# A minibinder against a manganese-dependent inorganic pyrophosphatase

The target is a manganese-dependent inorganic pyrophosphatase from Methanomicrobiales, an enzyme that splits pyrophosphate into phosphate. The sequence used here may be a single domain of it.

Target: MLLAGILSDTLVLRMSTTTPADEKAVGYLAEVTGLDPAAFGTALIQEGMDLESTPLSAILARDTKRYTLFGTDVVIAQVMMASDAFIQDRHAAIGKELERLRKEAAAGLFLALFTNVIENRSYLFAAGDRSVLAALGYGVQPVLLEGVMSRKKDFLPSFGQKLRDL

Starting binder, 84 residues: SEAEEYKEEIREIGRKLIEEAGVSEEKANRIVEIMERIINILNDSIDEDEGENKEKKKKELKRAANLMKRMLLNLLRRLKKKLQ

This is the structural model for those sequences.
Amino acid sequence: MLLAGILSDTLVLRMSTTTPADEKAVGYLAEVTGLDPAAFGTALIQEGMDLESTPLSAILARDTKRYTLFGTDVVIAQVMMASDAFIQDRHAAIGKELERLRKEAAAGLFLALFTNVIENRSYLFAAGDRSVLAALGYGVQPVLLEGVMSRKKDFLPSFGQKLRDL
Amino acid sequence: SEAEEYKEEIREIGRKLIEEAGVSEEKANRIVEIMERIINILNDSIDEDEGENKEKKKKELKRAANLMKRMLLNLLRRLKKKLQ
């Protein structure tokens, strides 16, 4: 199924009126609104991720990697999203789920990066020993990480150094 | 690499949106930029895995890139039709 076709039809339907004289104007408005870059990013994320109908545990499992860094087992999940709204009313639920997953994995730390691909930033949630989280600067969550997109290239280098320095 | 090939294909369609369909350079480049970010994240995740999981993620990257190309080509076709 062509997602771009579905999005274009949805935009046309929302812009559509009941009068035939609007046909050319509706087509123009649909093309203008269909050029919204955030709408294309949102459509890609919705088609590939289905975040709204997938439970948090499954979302967090899609792209998750376990590391042993300086004697500590750390699990780090990454979740692409198109809008901060996805996490806005979910901070407590994410925290509880990360702690549950951390205990299940027997890990020292369980981190999740929720990456807004439209705004080029990530939000970090972390489960672990409270004093360790505080020492890492993760006492207040989520932690906004501007410009952090890739777990490996953008997050791990500085995180690994913080963990080593504990 | 496959990710660089996918990004180049997407950039070419973005250029056609500008040249053939009159999309502003700013909007076309922004769409392409967002798509490249997604490709980069998926590709970097592939490099962290091995075996069957790596192959699964490669298929996911290919599906994402193909979806992106279809979305851009569909947009290009619709805009060119309206110019005629």

Every structure and binding outcome here is a computational prediction, and none comes from an assay.

The site runs from a largely nonpolar patch (target L35, P37, F40, L44, M80, V117, I118 and M149) to a polar end (target D63, K65, Y67 and S150 to K153). The binder's helix 2 lies along both, with helix 3 beside it over target F40, L44 and E47. Each variant is built on the best design so far and compared with it.

## Helices 2 and 3 over the nonpolar patch

With R30K and E33Q installed, the binder is predicted to be equivalent to the starting design. Binder R30 rests against target P37 and hydrogen-bonds to the backbone of target I118. The shorter lysine keeps only the P37 contact, and binder position 33 has no lasting partner as either residue. The hydrogen bond seems dispensable here, and the starting design stays.

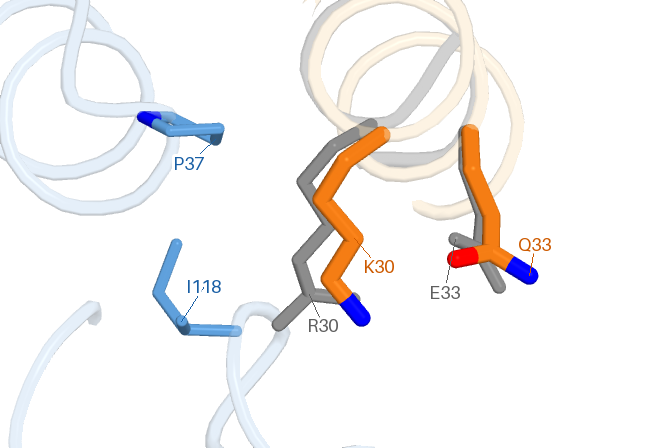
R30K and E33Q near target P37 and I118, with old side chains in gray, new ones in orange and target residues in blue. Dashes in these pictures mark polar contacts in a single prediction; a bond that most other predictions lack is treated as absent in the text.

For the A64M and L67F variant, predicted affinity is higher than for the starting design. Binder A64 makes no regular contact, whereas methionine reaches target L44. Binder F67 keeps the leucine's contacts with target L44 and E47 and adds target S16. Salt bridges also appear from binder R63 to target E47 and from binder R77 to target E23. Larger nonpolar side chains plausibly fill space around target L44, though the credit cannot be divided between them. Both swaps are carried forward.

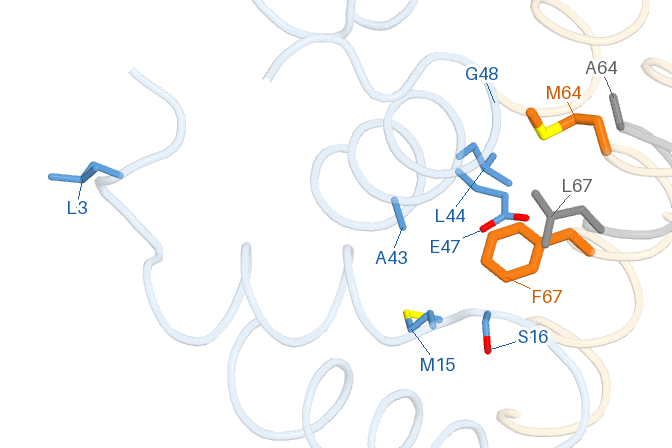
A64M and L67F, with target residues including S16, L44 and E47.

The I31M variant probably binds about as well as the best design so far. Like the isoleucine, binder M31 lies against target P37 and F40, and it also reaches target G34. Nearby, binder V23 loses its hold on target L35 while binder M35 picks up target F40. A flexible nonpolar side chain appears to do the same job as a branched one, and the swap is not kept.

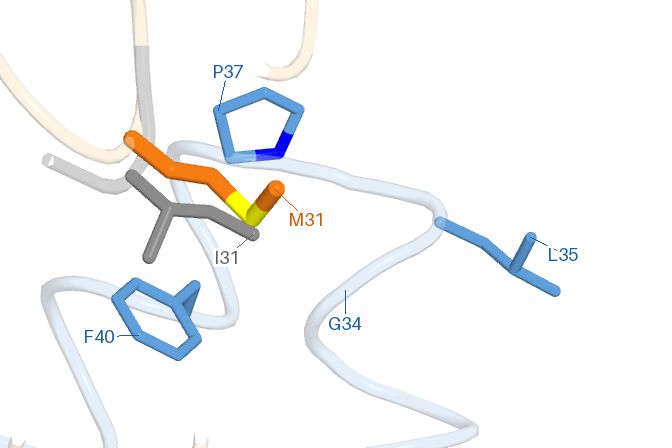
I31M beside target G34, L35, P37 and F40.

The affinity of the R30K and M64D variant is estimated to be lower than that of the best design so far. Binder K30 again lacks the hydrogen bond to target I118. Binder D64 gives up the methionine's packing on target L44 and only grazes target E47, putting one acid near another. Since R30K was tolerated alongside E33Q, M64D is the likelier cause, although it is not tested alone. Neither swap is kept.

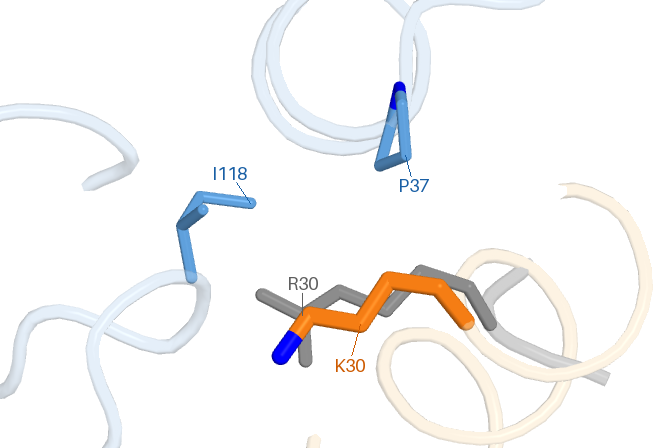
R30K with target P37 and I118.

The E60D variant and the best design so far are predicted to bind about the same. Binder E60 only brushes target G48, and the shorter aspartate has no consistent contact. The salt bridges from binder R63 to target E47 and from binder R77 to target E23 disappear, which suggests that they contribute little. E60 stays.

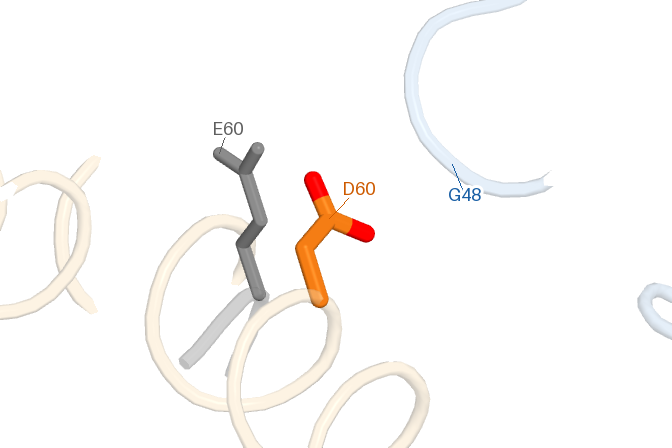
E60D near target G48.

With F67W and R77P installed, the binder is expected to be inferior. Binder W67 still covers target L44 and E47 but loses target S16, and binder I38 and M64 both come away from target L44. Binder P77 cannot make the arginine's salt bridge to target E23, and proline, lacking a backbone NH, tends to disrupt helices. An oversized ring, a disturbed helix 3 or both could be responsible. The variant is dropped.

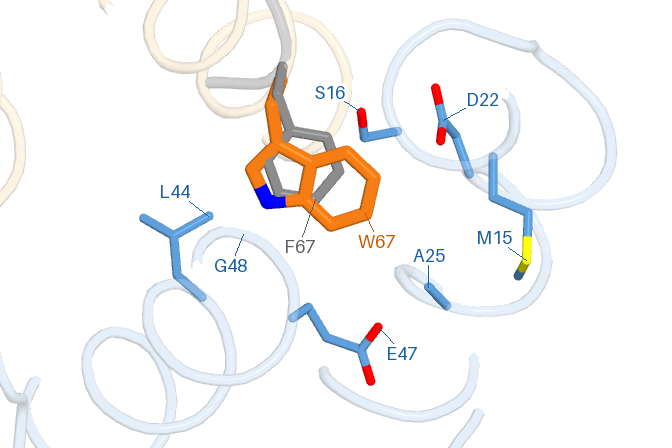
F67W, with target residues including S16, L44 and E47.

## Along helix 2 to the polar end

For the I34A and D44L variant, predicted affinity is far lower than for the best design so far. Binder I34 sits against target P37 and I118, while alanine scarcely reaches I118. Binder D44 hydrogen-bonds to target S150 and forms a salt bridge with target K153. Leucine still leans on K153 but can make neither polar interaction. Nonpolar packing and charge pairing are lost together, so their shares of the damage are unknown. Both swaps are discarded.

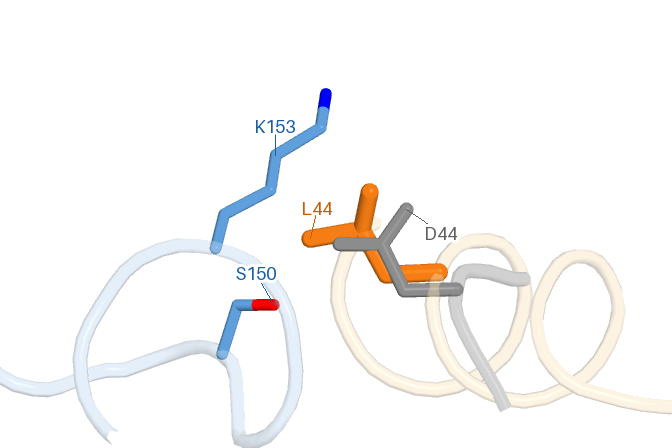
D44L with target S150 and K153.

The I31W and I38L variant probably binds much worse. Binder W31 touches target P37 and F40, as the isoleucine does, and binder L38 retains target L44, I45, M80 and V117. Some outlying contacts go, including binder V23 with target L35, but that also happens with the tolerated I31M. The contacts do not explain so large a drop. Tryptophan's bulk or leucine's different branching may fit poorly, and both isoleucines stay.

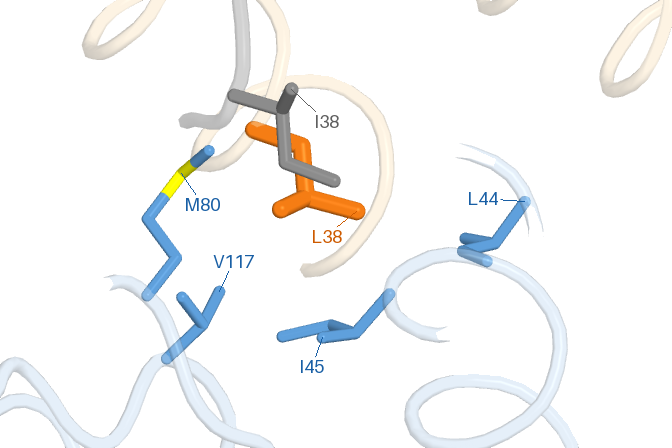
I38L among target L44, I45, M80 and V117.

The affinity of the D47Q and D49T variant is estimated to be close to that of the best design so far. Binder D47 and D49 only skim target K152 and K65, respectively, and their neutral replacements have no regular partners. Being near a lysine does not seem enough to make an acid important. The swaps are not carried forward.

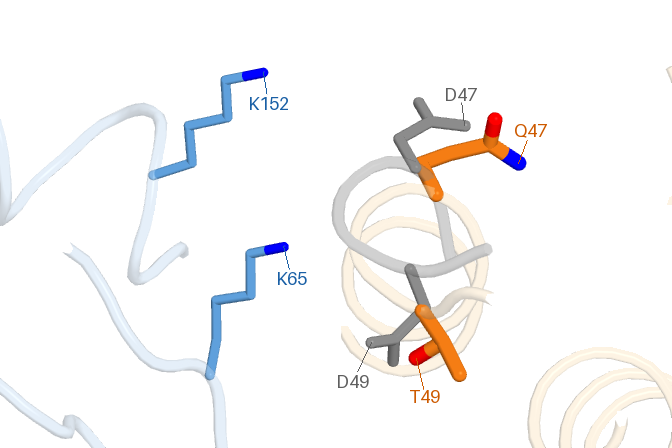
D47Q and D49T near target K152 and K65.

## The rim of helix 3 and the loop before helix 2

The R70L variant is predicted to bind the same as the best design so far. Binder R70 lies against target T17, whereas leucine makes only glancing contact with target L11. Further along, binder R78 loses its salt bridge to target E31 and its contact with target G27, which binder K82 takes over. This rim appears able to rearrange at little cost. R70 stays.

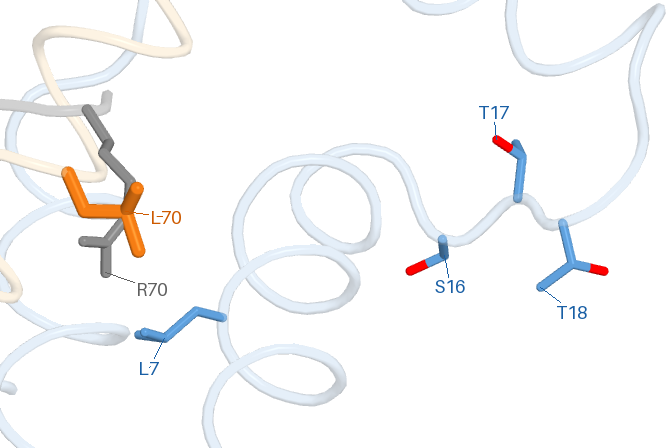
R70L near target L7, S16, T17 and T18.

With S24P installed, the binder is predicted to be superior. Binder position 24 lies in the loop before helix 2 and has no persistent target contact as serine or proline. Elsewhere, binder M64 gains target E47, while binder R77 and R78 lose their contacts with target E23 and G27. These changes offer no clear explanation for the gain, and any effect through the shape of the loop is conjecture. S24P joins A64M and L67F in the best design so far.

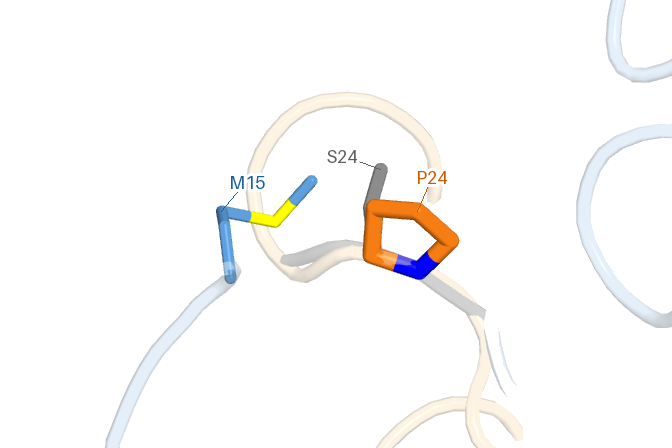
S24P near target M15, with the old binder laid onto the new pose.

## The polar end, helix 2 and the binder's C-terminus

For the D44F and E60R variant, predicted affinity is far lower. Binder F44 rests on target S150 and K153 without the aspartate's hydrogen bond or salt bridge. In the best design so far, binder E60 now forms a salt bridge with target R62. Arginine replaces that attraction with a like charge and only grazes target M49, R62, D63 and M80. Both variants that remove binder D44 fare very badly, which points to a need for the acid, but each carries a second swap. This one is dropped too.

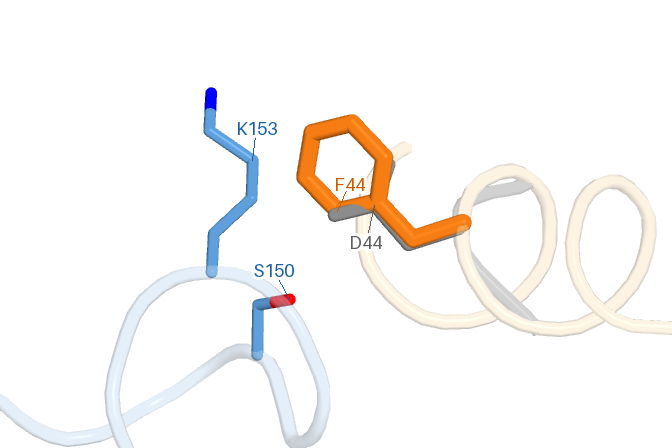
D44F with target S150 and K153.

The K81R variant probably binds about equally well. Neither side chain at this position near the end of binder helix 3 engages the target consistently, and the charge is unchanged. The binder settles into a shifted pose in which its D44 also packs against target S150, with no evident benefit. K81 stays.

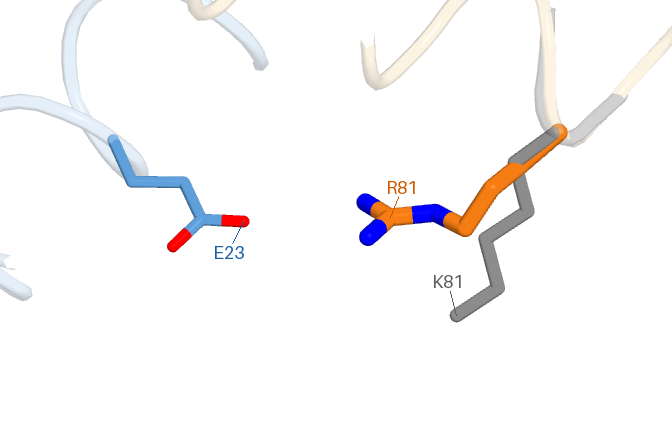
K81R near target E23, with the old binder laid onto the new pose.

The affinity of the I41H and E48Q variant is estimated to be far below that of the best design so far. Binder I41 nestles against target M80 and M149. Histidine keeps M80, loses M149 and brings a polar ring up to target Q78, T115 and V117. Binder E48 hydrogen-bonds to target Y67 and forms a salt bridge with target R151. Glutamine keeps the backbone hydrogen bond to target K65, but loses Y67 and offers R151 a hydrogen bond with no charge pairing. The pose also moves. Touching more residues apparently does not make up for poorly matched chemistry, though either swap could dominate. Neither is kept.

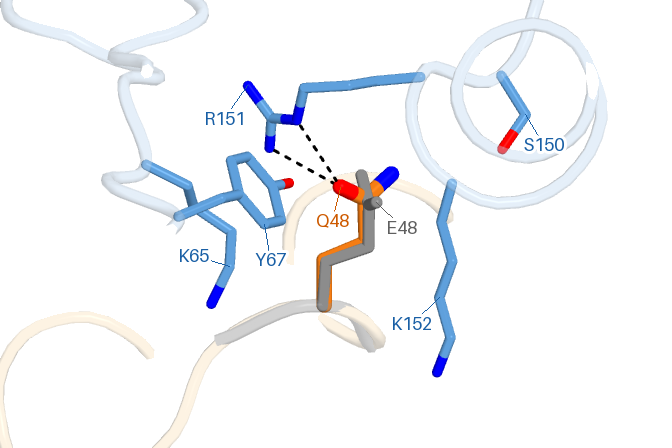
E48Q with target K65, Y67, S150, R151 and K152, the old binder laid onto the new pose.

The P24E and L83A variant and the best design so far are predicted to bind the same. Neither binder position holds a target contact before or after, and only small changes occur elsewhere, such as binder R78 regaining target G27. Glutamate serves about as well as proline in this pairing, so the earlier gain cannot simply be put down to proline's rigidity. The best design so far keeps P24 and L83.

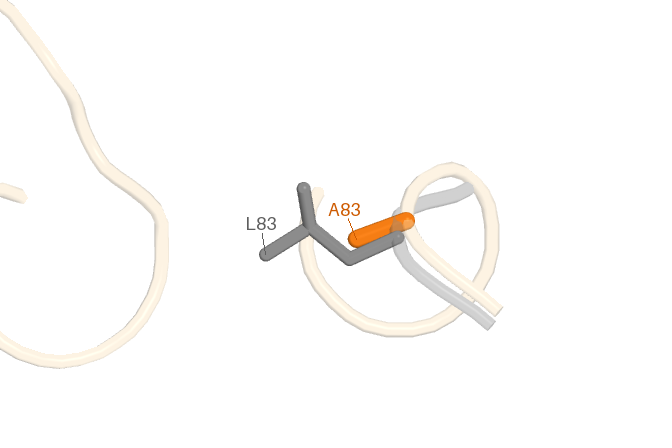
L83A, with the old binder laid onto the new pose and no target residue close enough to draw.

With M35I and S45L installed, the binder is expected to be equivalent. Binder I35 packs against target L44 as the methionine does. Binder L45 trades the serine's hydrogen bond to target D63 for plain contact with it. Binder I34 and I38 lose some packing, while new contacts form around binder A21, P24 and K27. The losses and gains may offset each other, and the serine's hydrogen bond does not look essential. The swaps are not adopted.

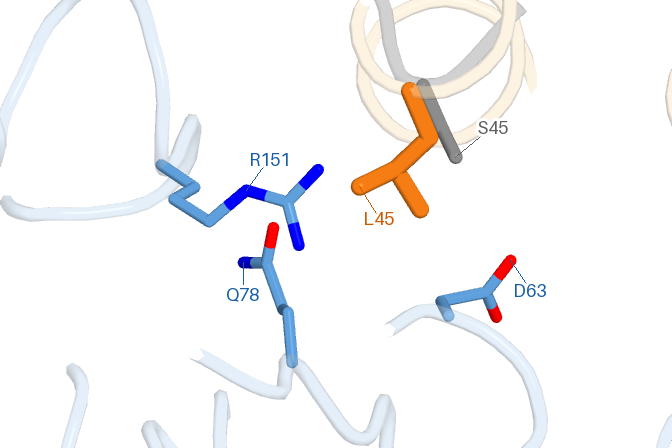
S45L with target D63, Q78 and R151.

## The whole interface

The best design overall carries S24P, A64M and L67F. It is predicted to bind far better than the starting design, and its interface is modelled with confidence.

Final binder: SEAEEYKEEIREIGRKLIEEAGVPEEKANRIVEIMERIINILNDSIDEDEGENKEKKKKELKRMANFMKRMLLNLLRRLKKKLQ

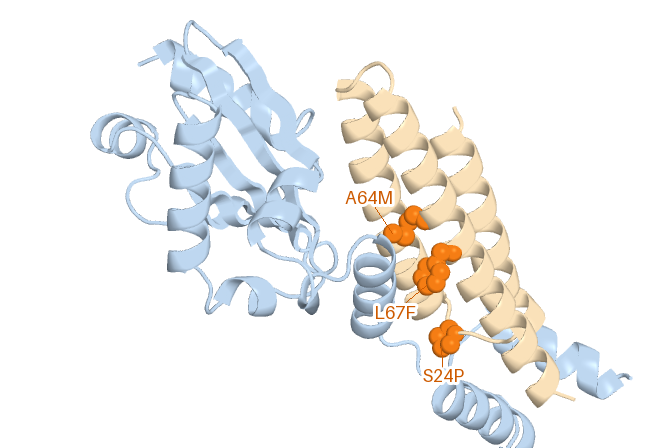
The whole final complex, with the target in pale blue, the binder in pale orange and side chains that differ from the start as orange spheres.

The predictions favor a well-fitted nonpolar stripe on binder helix 2, with I31, I34, M35, I38, I41 and L42 covering target L35, P37, F40, L44, M80, V117, I118 and M149. Methionine is tolerated at binder position 31 and isoleucine at 35. On helix 3, they favor M64 and F67 together over target L44 and E47, next to binder M68 and M71. Binder R37 hydrogen-bonds to the backbone of target V117 and I118, but it is never varied, so its importance is untested.

At the polar end, the predictions favor keeping the acids that have defined partners: binder D44 with target S150 and K153, and binder E48 with target Y67 and R151. Binder positions 30, 33, 45, 47, 49, 70, 81 and 83 accept the swaps tried. In the loop, binder position 24 does better with proline than serine, and glutamate also appears acceptable.

The changes to avoid all come from paired swaps, so each is a suspect and none a proven cause. In the binder's nonpolar face, they are tryptophan at 31 or 67, alanine at 34, leucine at 38, histidine at 41 and aspartate at 64. Elsewhere in the binder, the predictions argue against removing the charge at 44 or 48, reversing it at 60, or putting proline into helix 3 at 77.